# Substitutions in a minibinder against a DUF6924 domain-containing protein

Target, a DUF6924 domain-containing protein from Mycobacteriales: MTRPALPDASVLIRTDYTDDVAWTELATAAQAPSEPDEFTANLVLVEGPAWDSISVDELLDQLGNSSTTYVFLADAESIAHPDHPILAVETSVVGRGQTVRVIASRMSSIENNLSLANMDFVEFVEGADADGVFRGF

Starting binder and first template: SDEDDAGLTPEQRERRAERRARLMKQAEERLEEHAELFEIIEEIEDPELKKRLLWILYFKVMVLYSARRGLDNPEFLERLRDLARRIKEELER

The predicted pose of the binder on its target:
């Protein structure tokens, strides 16, 4: 199955289409200024039926040899929980397929530091709580 | 915190401490990298290029500080604030 190419940006892909209101709430929260420093995640929102229920493995196959090093997915778990745990996926060769959940209110932390090459993806994995969800260092 | 420790076995506490130490070491390495970049940028003679790179570095330091402010290491946080201050002073010259 062929899907549209992803833009060269920090993308947040919608993969669950069961609740448009929850998706809108998630997308708003993910882009809201952080407290107290008021940094924002610079996200490009990606939607479309081709992305419905995409798995991590399918995403990695889609990316192939792309230079993209991370992607964010909003899936069923993301929209169901009020903290909106977004699935971050490492897509670089090193650590390919590694994941961590990031609550929407902390998206600026992971997006800003990955896009600026300030931190490696694994630092967010190691900074996650015991339940696998990153809520801040 | 006391609440976090109450539910952990000795092995779980040790793993948590080891993970936090690795995170702190990584953060310190990033601070050192930024400090080294600052020294390099200070030597740039082109004032427009120097200023642009100083602003980029300042932003990187502040984003790192924002992410790491939750770490229980006030000495580290003070070192980041000091680096940010030094960058801003150079920008104002």
């Amino acid at each position: 199955m062929t899907r549209p190419a992803l833009p060269d940006a920090s993308v947040l892909i919608r993969t669950d289409y069961t609740d448009d209101v929850a998706w809108t709430e998630l997308a708003t929260a993910a882009q809201a200024p952080s407290e107290p420093d008021e940094f924002t995640a610079n996200l490009v929102l990606v939607e479309g039926p081709a992305w419905d229920s995409i798995s991590v493995d399918e995403l990695l196959d889609q990316l192939g040899n792309s230079s993209t090093t991370y992607v964010f997915l909003a899936d069923a778990e993301s929209i169901a929980h009020p903290d909106h745990p977004i699935l971050a996926v490492e897509t670089s060769v090193v650590g390919r397929g590694q994941t961590v959940r990031v609550i929407a209110s902390r998206m600026s932390s992971i997006e800003n530091n990955l896009s600026l090459a300030n931190m490696d993806f694994v630092e967010f994995v190691e900074g996650a709580d015991a339940d696998g969800v990153f809520r801040g260092f | 915190s006391d609440e976090d420790d109450a539910g952990l076995t000795p092995e779980q506490r040790e793993r948590r401490a080891e993970r936090r130490a690795r995170l702190m070491k990584q953060a310190e390495e990033r601070l050192e990298e930024h400090a080294e970049l600052f020294e390099i940028i200070e030597e740039i003679e082109d004032p427009e290029l120097k200023k642009r790179l100083l602003w980029i570095l300042y932003f990187k330091v502040m984003v790192l500080y924002s992410a790491r402010r939750g770490l229980d290491n006030p000495e580290f946080l003070e070192r980041l604030r000091d680096l940010a201050r030094r960058i801003k002073e150079e920008l104002e010259r």

All structures and binding outcomes below were computed from modelled interfaces, not measured.

(1) The substitution R69L underperformed the template in silico and was not kept. Binder Arg69, in the loop after helix 2, had rested against target Pro36 and formed a salt bridge with Asp37. Leucine cannot pair with a carboxylate, and it found no stable partner on the target. Elsewhere, binder Leu64 gained contact with target Met119, while binder Arg68 lost target Phe137. The missing salt bridge was the likeliest cost.

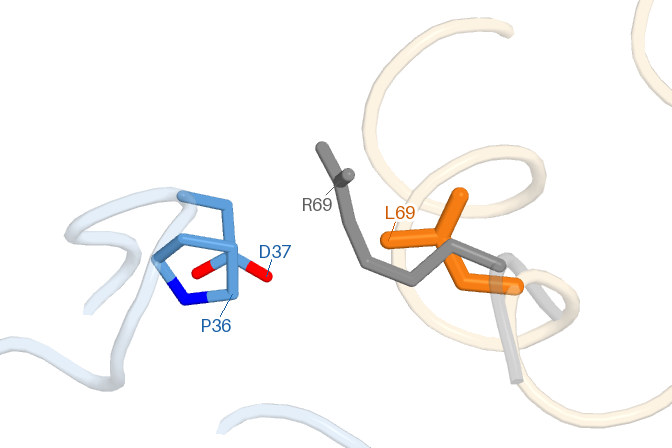
R69L beside target Pro36 and Asp37, with the old side chain in gray, the new one in orange and target residues in blue. These views use one predicted model apiece and draw its polar contacts as dashes; the text goes by what most predictions agree on, which may be fewer bonds.

(2) R19S left predicted binding about the same, and the template was unchanged. In binder helix 1, Arg19 had lain against target Glu126 and hydrogen-bonded to its backbone. The much shorter serine kept a hydrogen bond to that backbone but gave up the packing, which therefore seemed to contribute little.

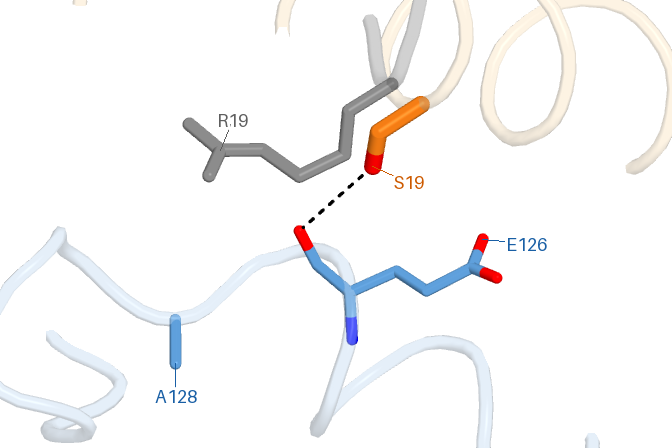
R19S with target Glu126 and Ala128.

(3) By the model, the G70S design was less likely to bind than the template. Binder Gly70, a loop residue, had only grazed target Phe137, whereas serine hydrogen-bonded to that residue's backbone. The added bond did not explain the result. Glycine can adopt backbone angles that strain other residues, and the loop may have needed that freedom.

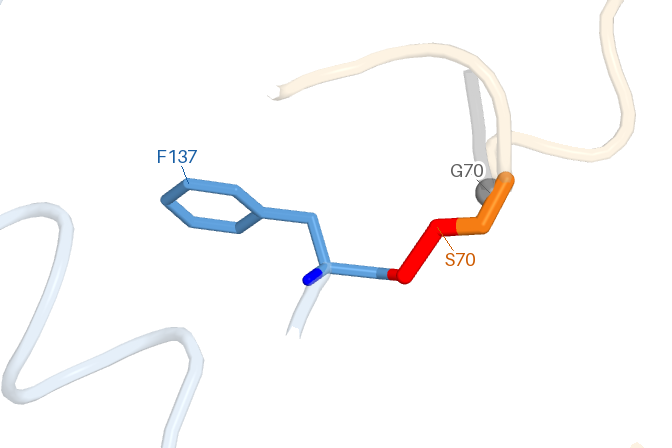
G70S next to target Phe137.

(4) R69P was expected to hurt binding and was set aside. Proline lay against target Phe137 in place of the arginine's contacts with Pro36 and Asp37, and neighbouring binder Arg68 lost its packing against target Met119 and Phe137. Proline may have reshaped the loop, but both replacements at this position removed the salt bridge to Asp37, suggesting a shared cause.

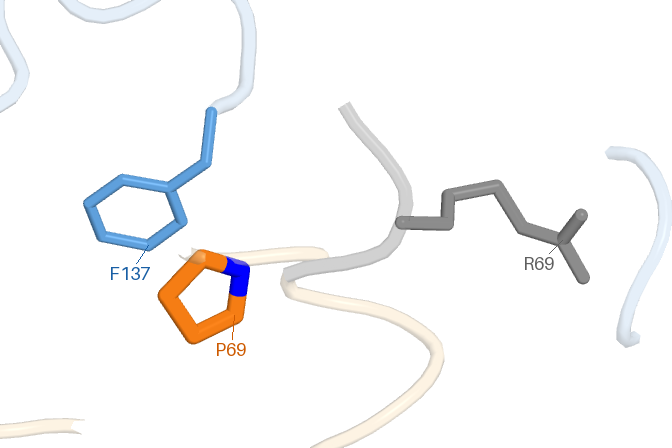
R69P near target Phe137, with the old binder superimposed on the new pose.

(5) The design carrying G70I underperformed in silico, so glycine stayed. Isoleucine gave the binder loop contacts with target Gly136 and Phe137, while binder Gln26 lost its hydrogen bond to target Glu126. A polar and a hydrophobic side chain had now each added local contact to no benefit, consistent with a loop conformation that preferred glycine.

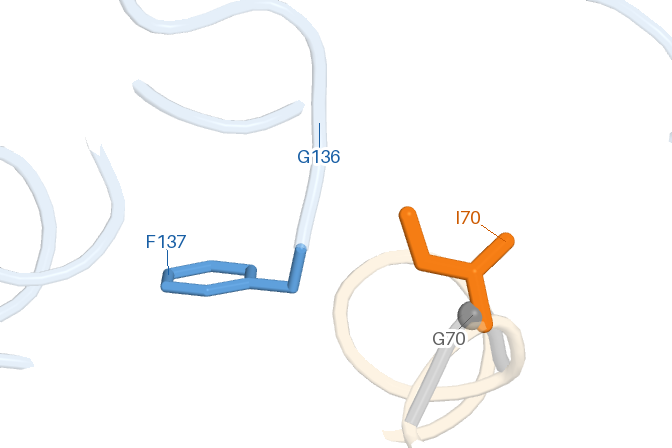
G70I alongside target Gly136 and Phe137.

(6) With R30E, the design was far less likely to bind, by the model, and was discarded. From binder helix 1, Arg30 had formed salt bridges with target Asp120 and Glu123, and had both packed against Asn118 and hydrogen-bonded to its backbone. The variant could not be placed reliably on the target, so its contacts were unknown. Repulsion between glutamate and the two acidic target residues was a plausible cause.

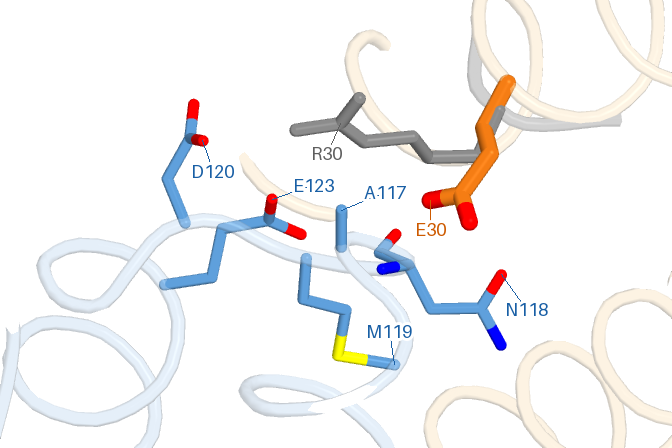
R30E overlaid on the template's pose, near target Asn118, Asp120 and Glu123.

(7) A67L was expected to hurt binding severely and was not carried forward. Binder Ala67, near the end of helix 2, had sat against target Phe137. With leucine there, modelling gave no dependable arrangement of the complex. The larger, branched hydrophobic side chain may have suited the site poorly, although no contacts were available to confirm this.

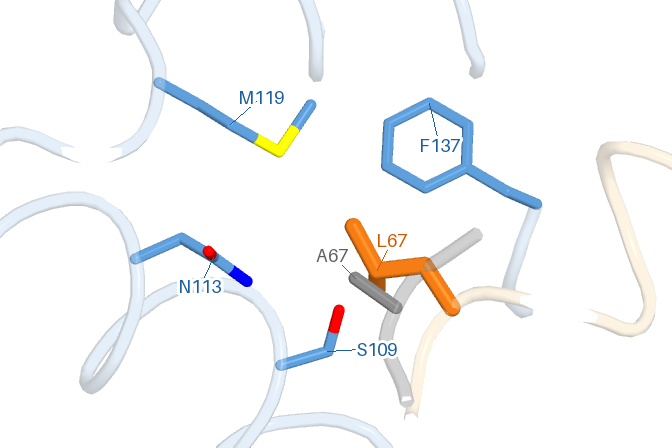
A67L among target Ser109, Asn113, Met119 and Phe137.

(8) V63M performed about as well as the template in silico, and valine was retained. In binder helix 2, Val63 had contacted target Phe39, Asn112, Asn113 and Leu116, of which methionine kept Phe39 and Asn112. Binder Phe59 also lost its packing against target Phe39 and Leu116, and binder Lys60 lost a hydrogen bond to target Asn118. The contacts did not explain why these losses were tolerated.

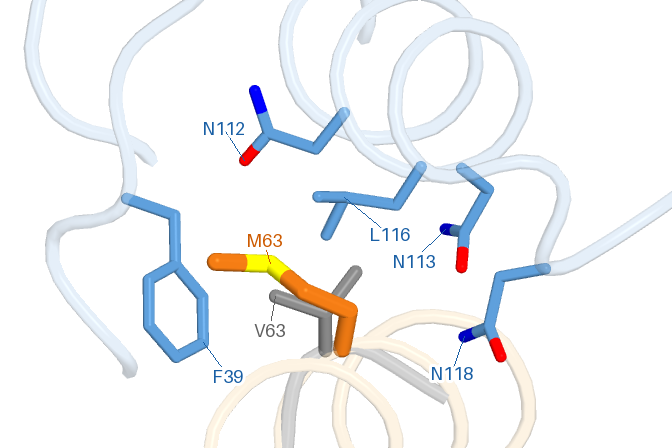
V63M with target Phe39, Asn112, Asn113, Leu116 and Asn118.

(9) R30Y underperformed in silico, leaving the template as it was. Tyrosine packed against target Asn118, Met119 and Glu123 and hydrogen-bonded to Glu123 and the Asp120 backbone, while binder Leu64 gained contact with target Met119. A neutral ring, however, could not reproduce the arginine's salt bridges. Together with the larger penalty for glutamate, this suggested that the acidic patch favored a positive charge.

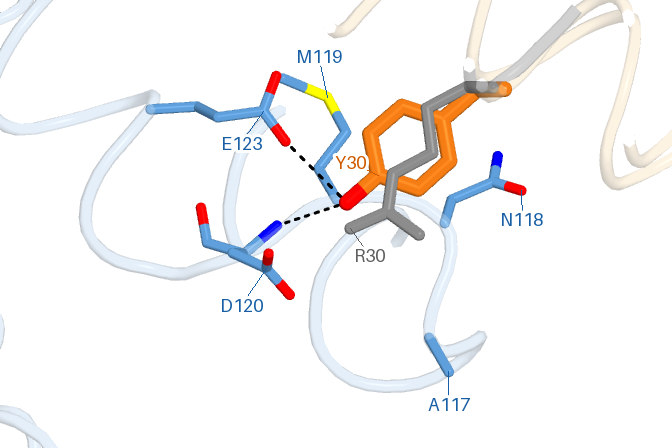
R30Y beside target Asn118, Met119, Asp120 and Glu123.

(10) The model made the L64K design much less likely to bind, and it was dropped. Leu64, in binder helix 2, had made only glancing contact with target Asn113, Asn118 and Met119, and the lysine variant had no trustworthy bound position. Partly burying a charge without a partner may have been costly, or leucine may have supported the binder's own fold.

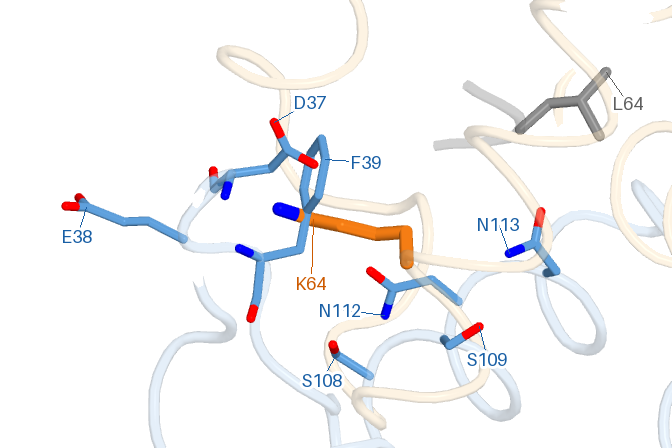
L64K overlaid on the template's pose, with target residues including Asp37, Phe39, Ser109 and Asn113.

(11) L71Q outperformed the template in silico, and this design became the new template. Binder Leu71, in the loop, had scarcely reached target Phe137, whereas glutamine packed against it. Closer contact, or a polar group better suited to a loop, may have helped. Any such benefit apparently outweighed two other shifts: binder Asp4 approached the similarly charged target Asp129, and binder Gln26 lost its hydrogen bond to target Glu126.

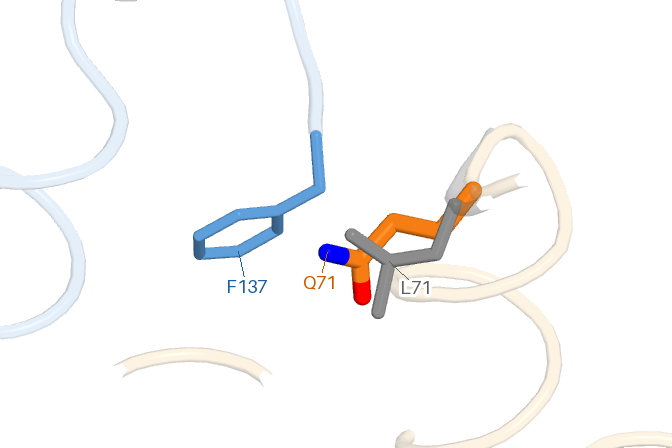
L71Q next to target Phe137.

(12) R22H was expected neither to help nor to hurt, and it was not adopted. Arg22, in binder helix 1, had formed a salt bridge with target Glu126, which the shorter, mostly neutral histidine only brushed. As at binder position 19, an arginine facing Glu126 appeared replaceable, perhaps because salt bridges open to solvent often contribute little.

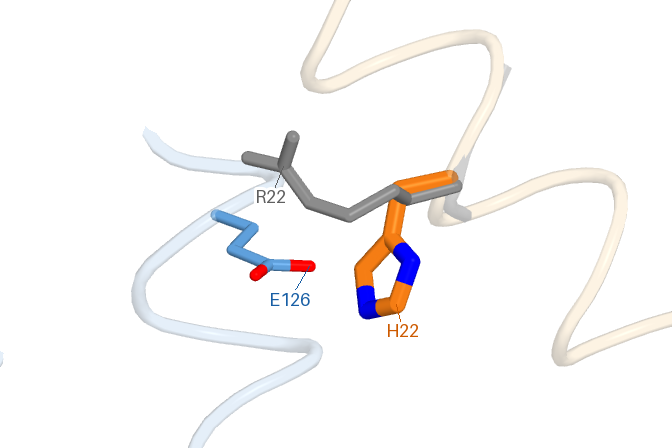
R22H facing target Glu126.

(13) A67D made binding more likely, by the model, and joined L71Q in the template. In the preceding template, binder Ala67 had only skimmed target Ser109, Asn113, Met119 and Phe137. Aspartate hydrogen-bonded to Ser109 and Asn113 and packed against Met119 and Phe137. Meanwhile, binder Lys60 lost a hydrogen bond to target Asn118, and binder Val63 lost target Asn113 and Leu116. The contrast with leucine suggested that this site accepted a larger side chain if it could satisfy the nearby hydroxyl and amide groups.

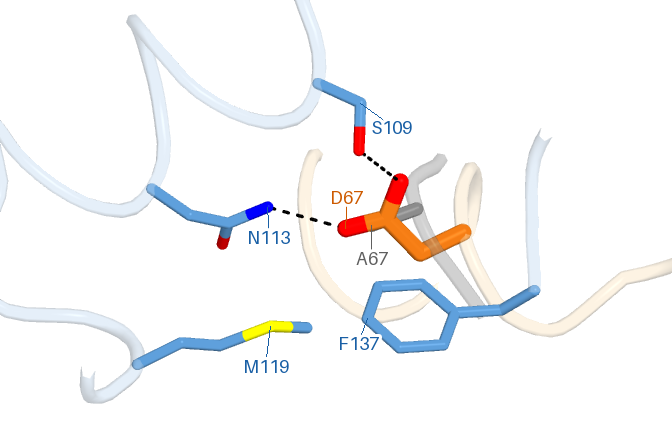
A67D among target Ser109, Asn113, Met119 and Phe137.

(14) The L23V design underperformed the updated template in silico, so leucine remained. From binder helix 1, Leu23 had spanned target Glu123, Glu126 and Phe137. Valine no longer reached Glu123, and binder Arg30 lost its packing against target Asn118. The shorter reach probably loosened this region, and valine's weaker preference for helices may have added to the cost.

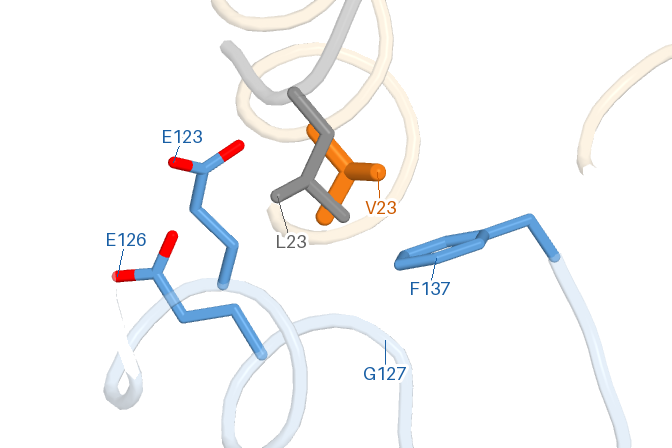
L23V with target Glu123, Glu126, Gly127 and Phe137.

(15) K60Y was expected to hurt binding greatly and was rejected. Lys60, in binder helix 2, had packed against target Leu116 and Asn118, hydrogen-bonded to the Leu116 backbone, and bonded to Asn118 through its own backbone. Tyrosine preserved these hydrogen bonds and the Leu116 contact, but neither it nor binder Arg30 packed against Asn118. These changes seemed modest for so large an effect, so the loss of positive charge near an acidic surface may also have mattered.

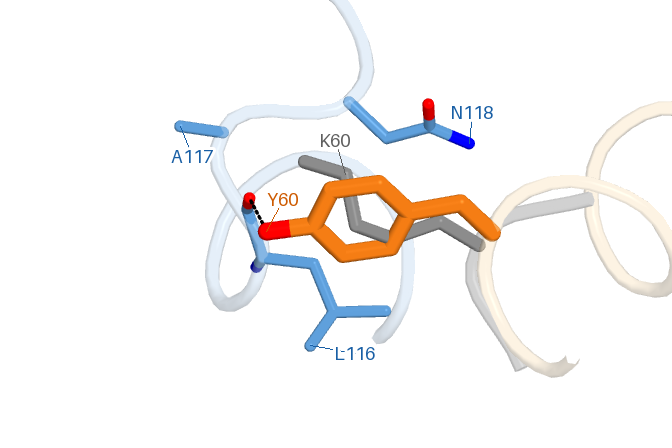
K60Y beside target Leu116, Ala117 and Asn118.

(16) The design with R68F outperformed the template in silico and replaced it. Binder Arg68, at the end of helix 2, had originally also contacted target Met119 and formed a salt bridge with Glu123, but by this stage it lay only against Phe137. Phenylalanine packed against both Met119 and Phe137. An aromatic ring probably suited these nonpolar side chains better than an arginine left without its acidic partner.

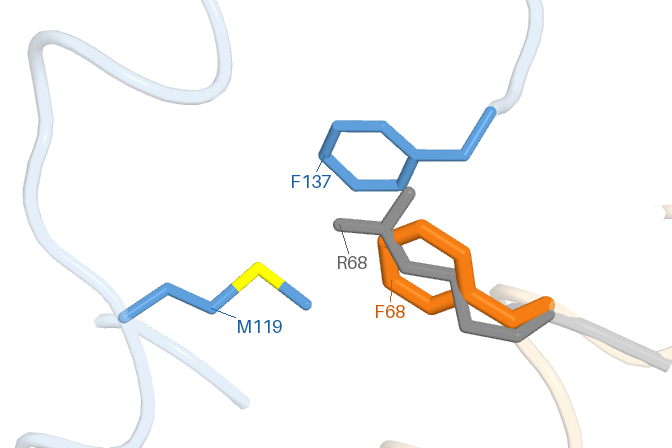
R68F with target Met119 and Phe137.

(17) K60I left the design far less likely to bind, by the model, and lysine was kept. Isoleucine still packed against target Leu116 and Asn118 but made none of the lysine's hydrogen bonds to them. That loss may have contributed, although tyrosine had kept the bonds and also fared far worse. Both replacements lacked lysine's charge and slender, flexible chain, which made these the more consistent explanation.

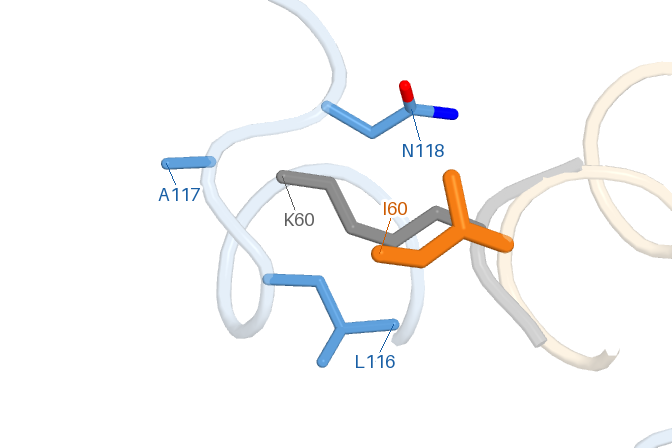
K60I beside target Leu116, Ala117 and Asn118.

The best design overall carried L71Q, A67D and R68F. It far outperformed the starting binder in silico, and its interface was predicted with confidence.

Final sequence: SDEDDAGLTPEQRERRAERRARLMKQAEERLEEHAELFEIIEEIEDPELKKRLLWILYFKVMVLYSDFRGQDNPEFLERLRDLARRIKEELER

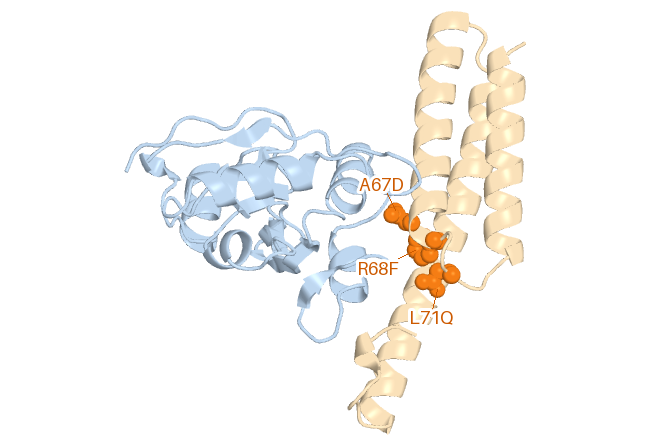
The whole final complex, with the target in pale blue, the binder in pale orange and the side chains changed by A67D, R68F and L71Q as orange spheres.

The predictions favored positive side chains at three binder positions: Arg30 against target Asp120 and Glu123, Lys60 at target Leu116 and Asn118, and Arg69 against target Asp37. Every replacement tried at these positions was expected to hurt. Binder Arg19 and Arg22, both facing target Glu126, could each be replaced with little predicted effect.

Around target Met119 and Phe137, the predictions favored a mix of polar and nonpolar binder residues. Position 67 was best as a short hydrogen-bond acceptor reaching target Ser109 and Asn113, position 68 as an aromatic ring, and position 23 with leucine's reach. Glutamine was preferred to leucine at 71, although it was not among the final interface contacts. Binder Phe59 and Val63 covered target Phe39 and Asn112, with methionine tolerated at 63. Binder His34 and Ser66 hydrogen-bonded to target Asn118 and Asp37, respectively, but like Phe59 they were never varied.

The binder changes most strongly disfavored were an acidic residue at 30, tyrosine or isoleucine at 60, lysine at 64 and leucine at 67. The predictions also argued against replacing binder Gly70 or trading the salt bridges at 30 and 69 for neutral contacts, even where the new side chain touched more of the target.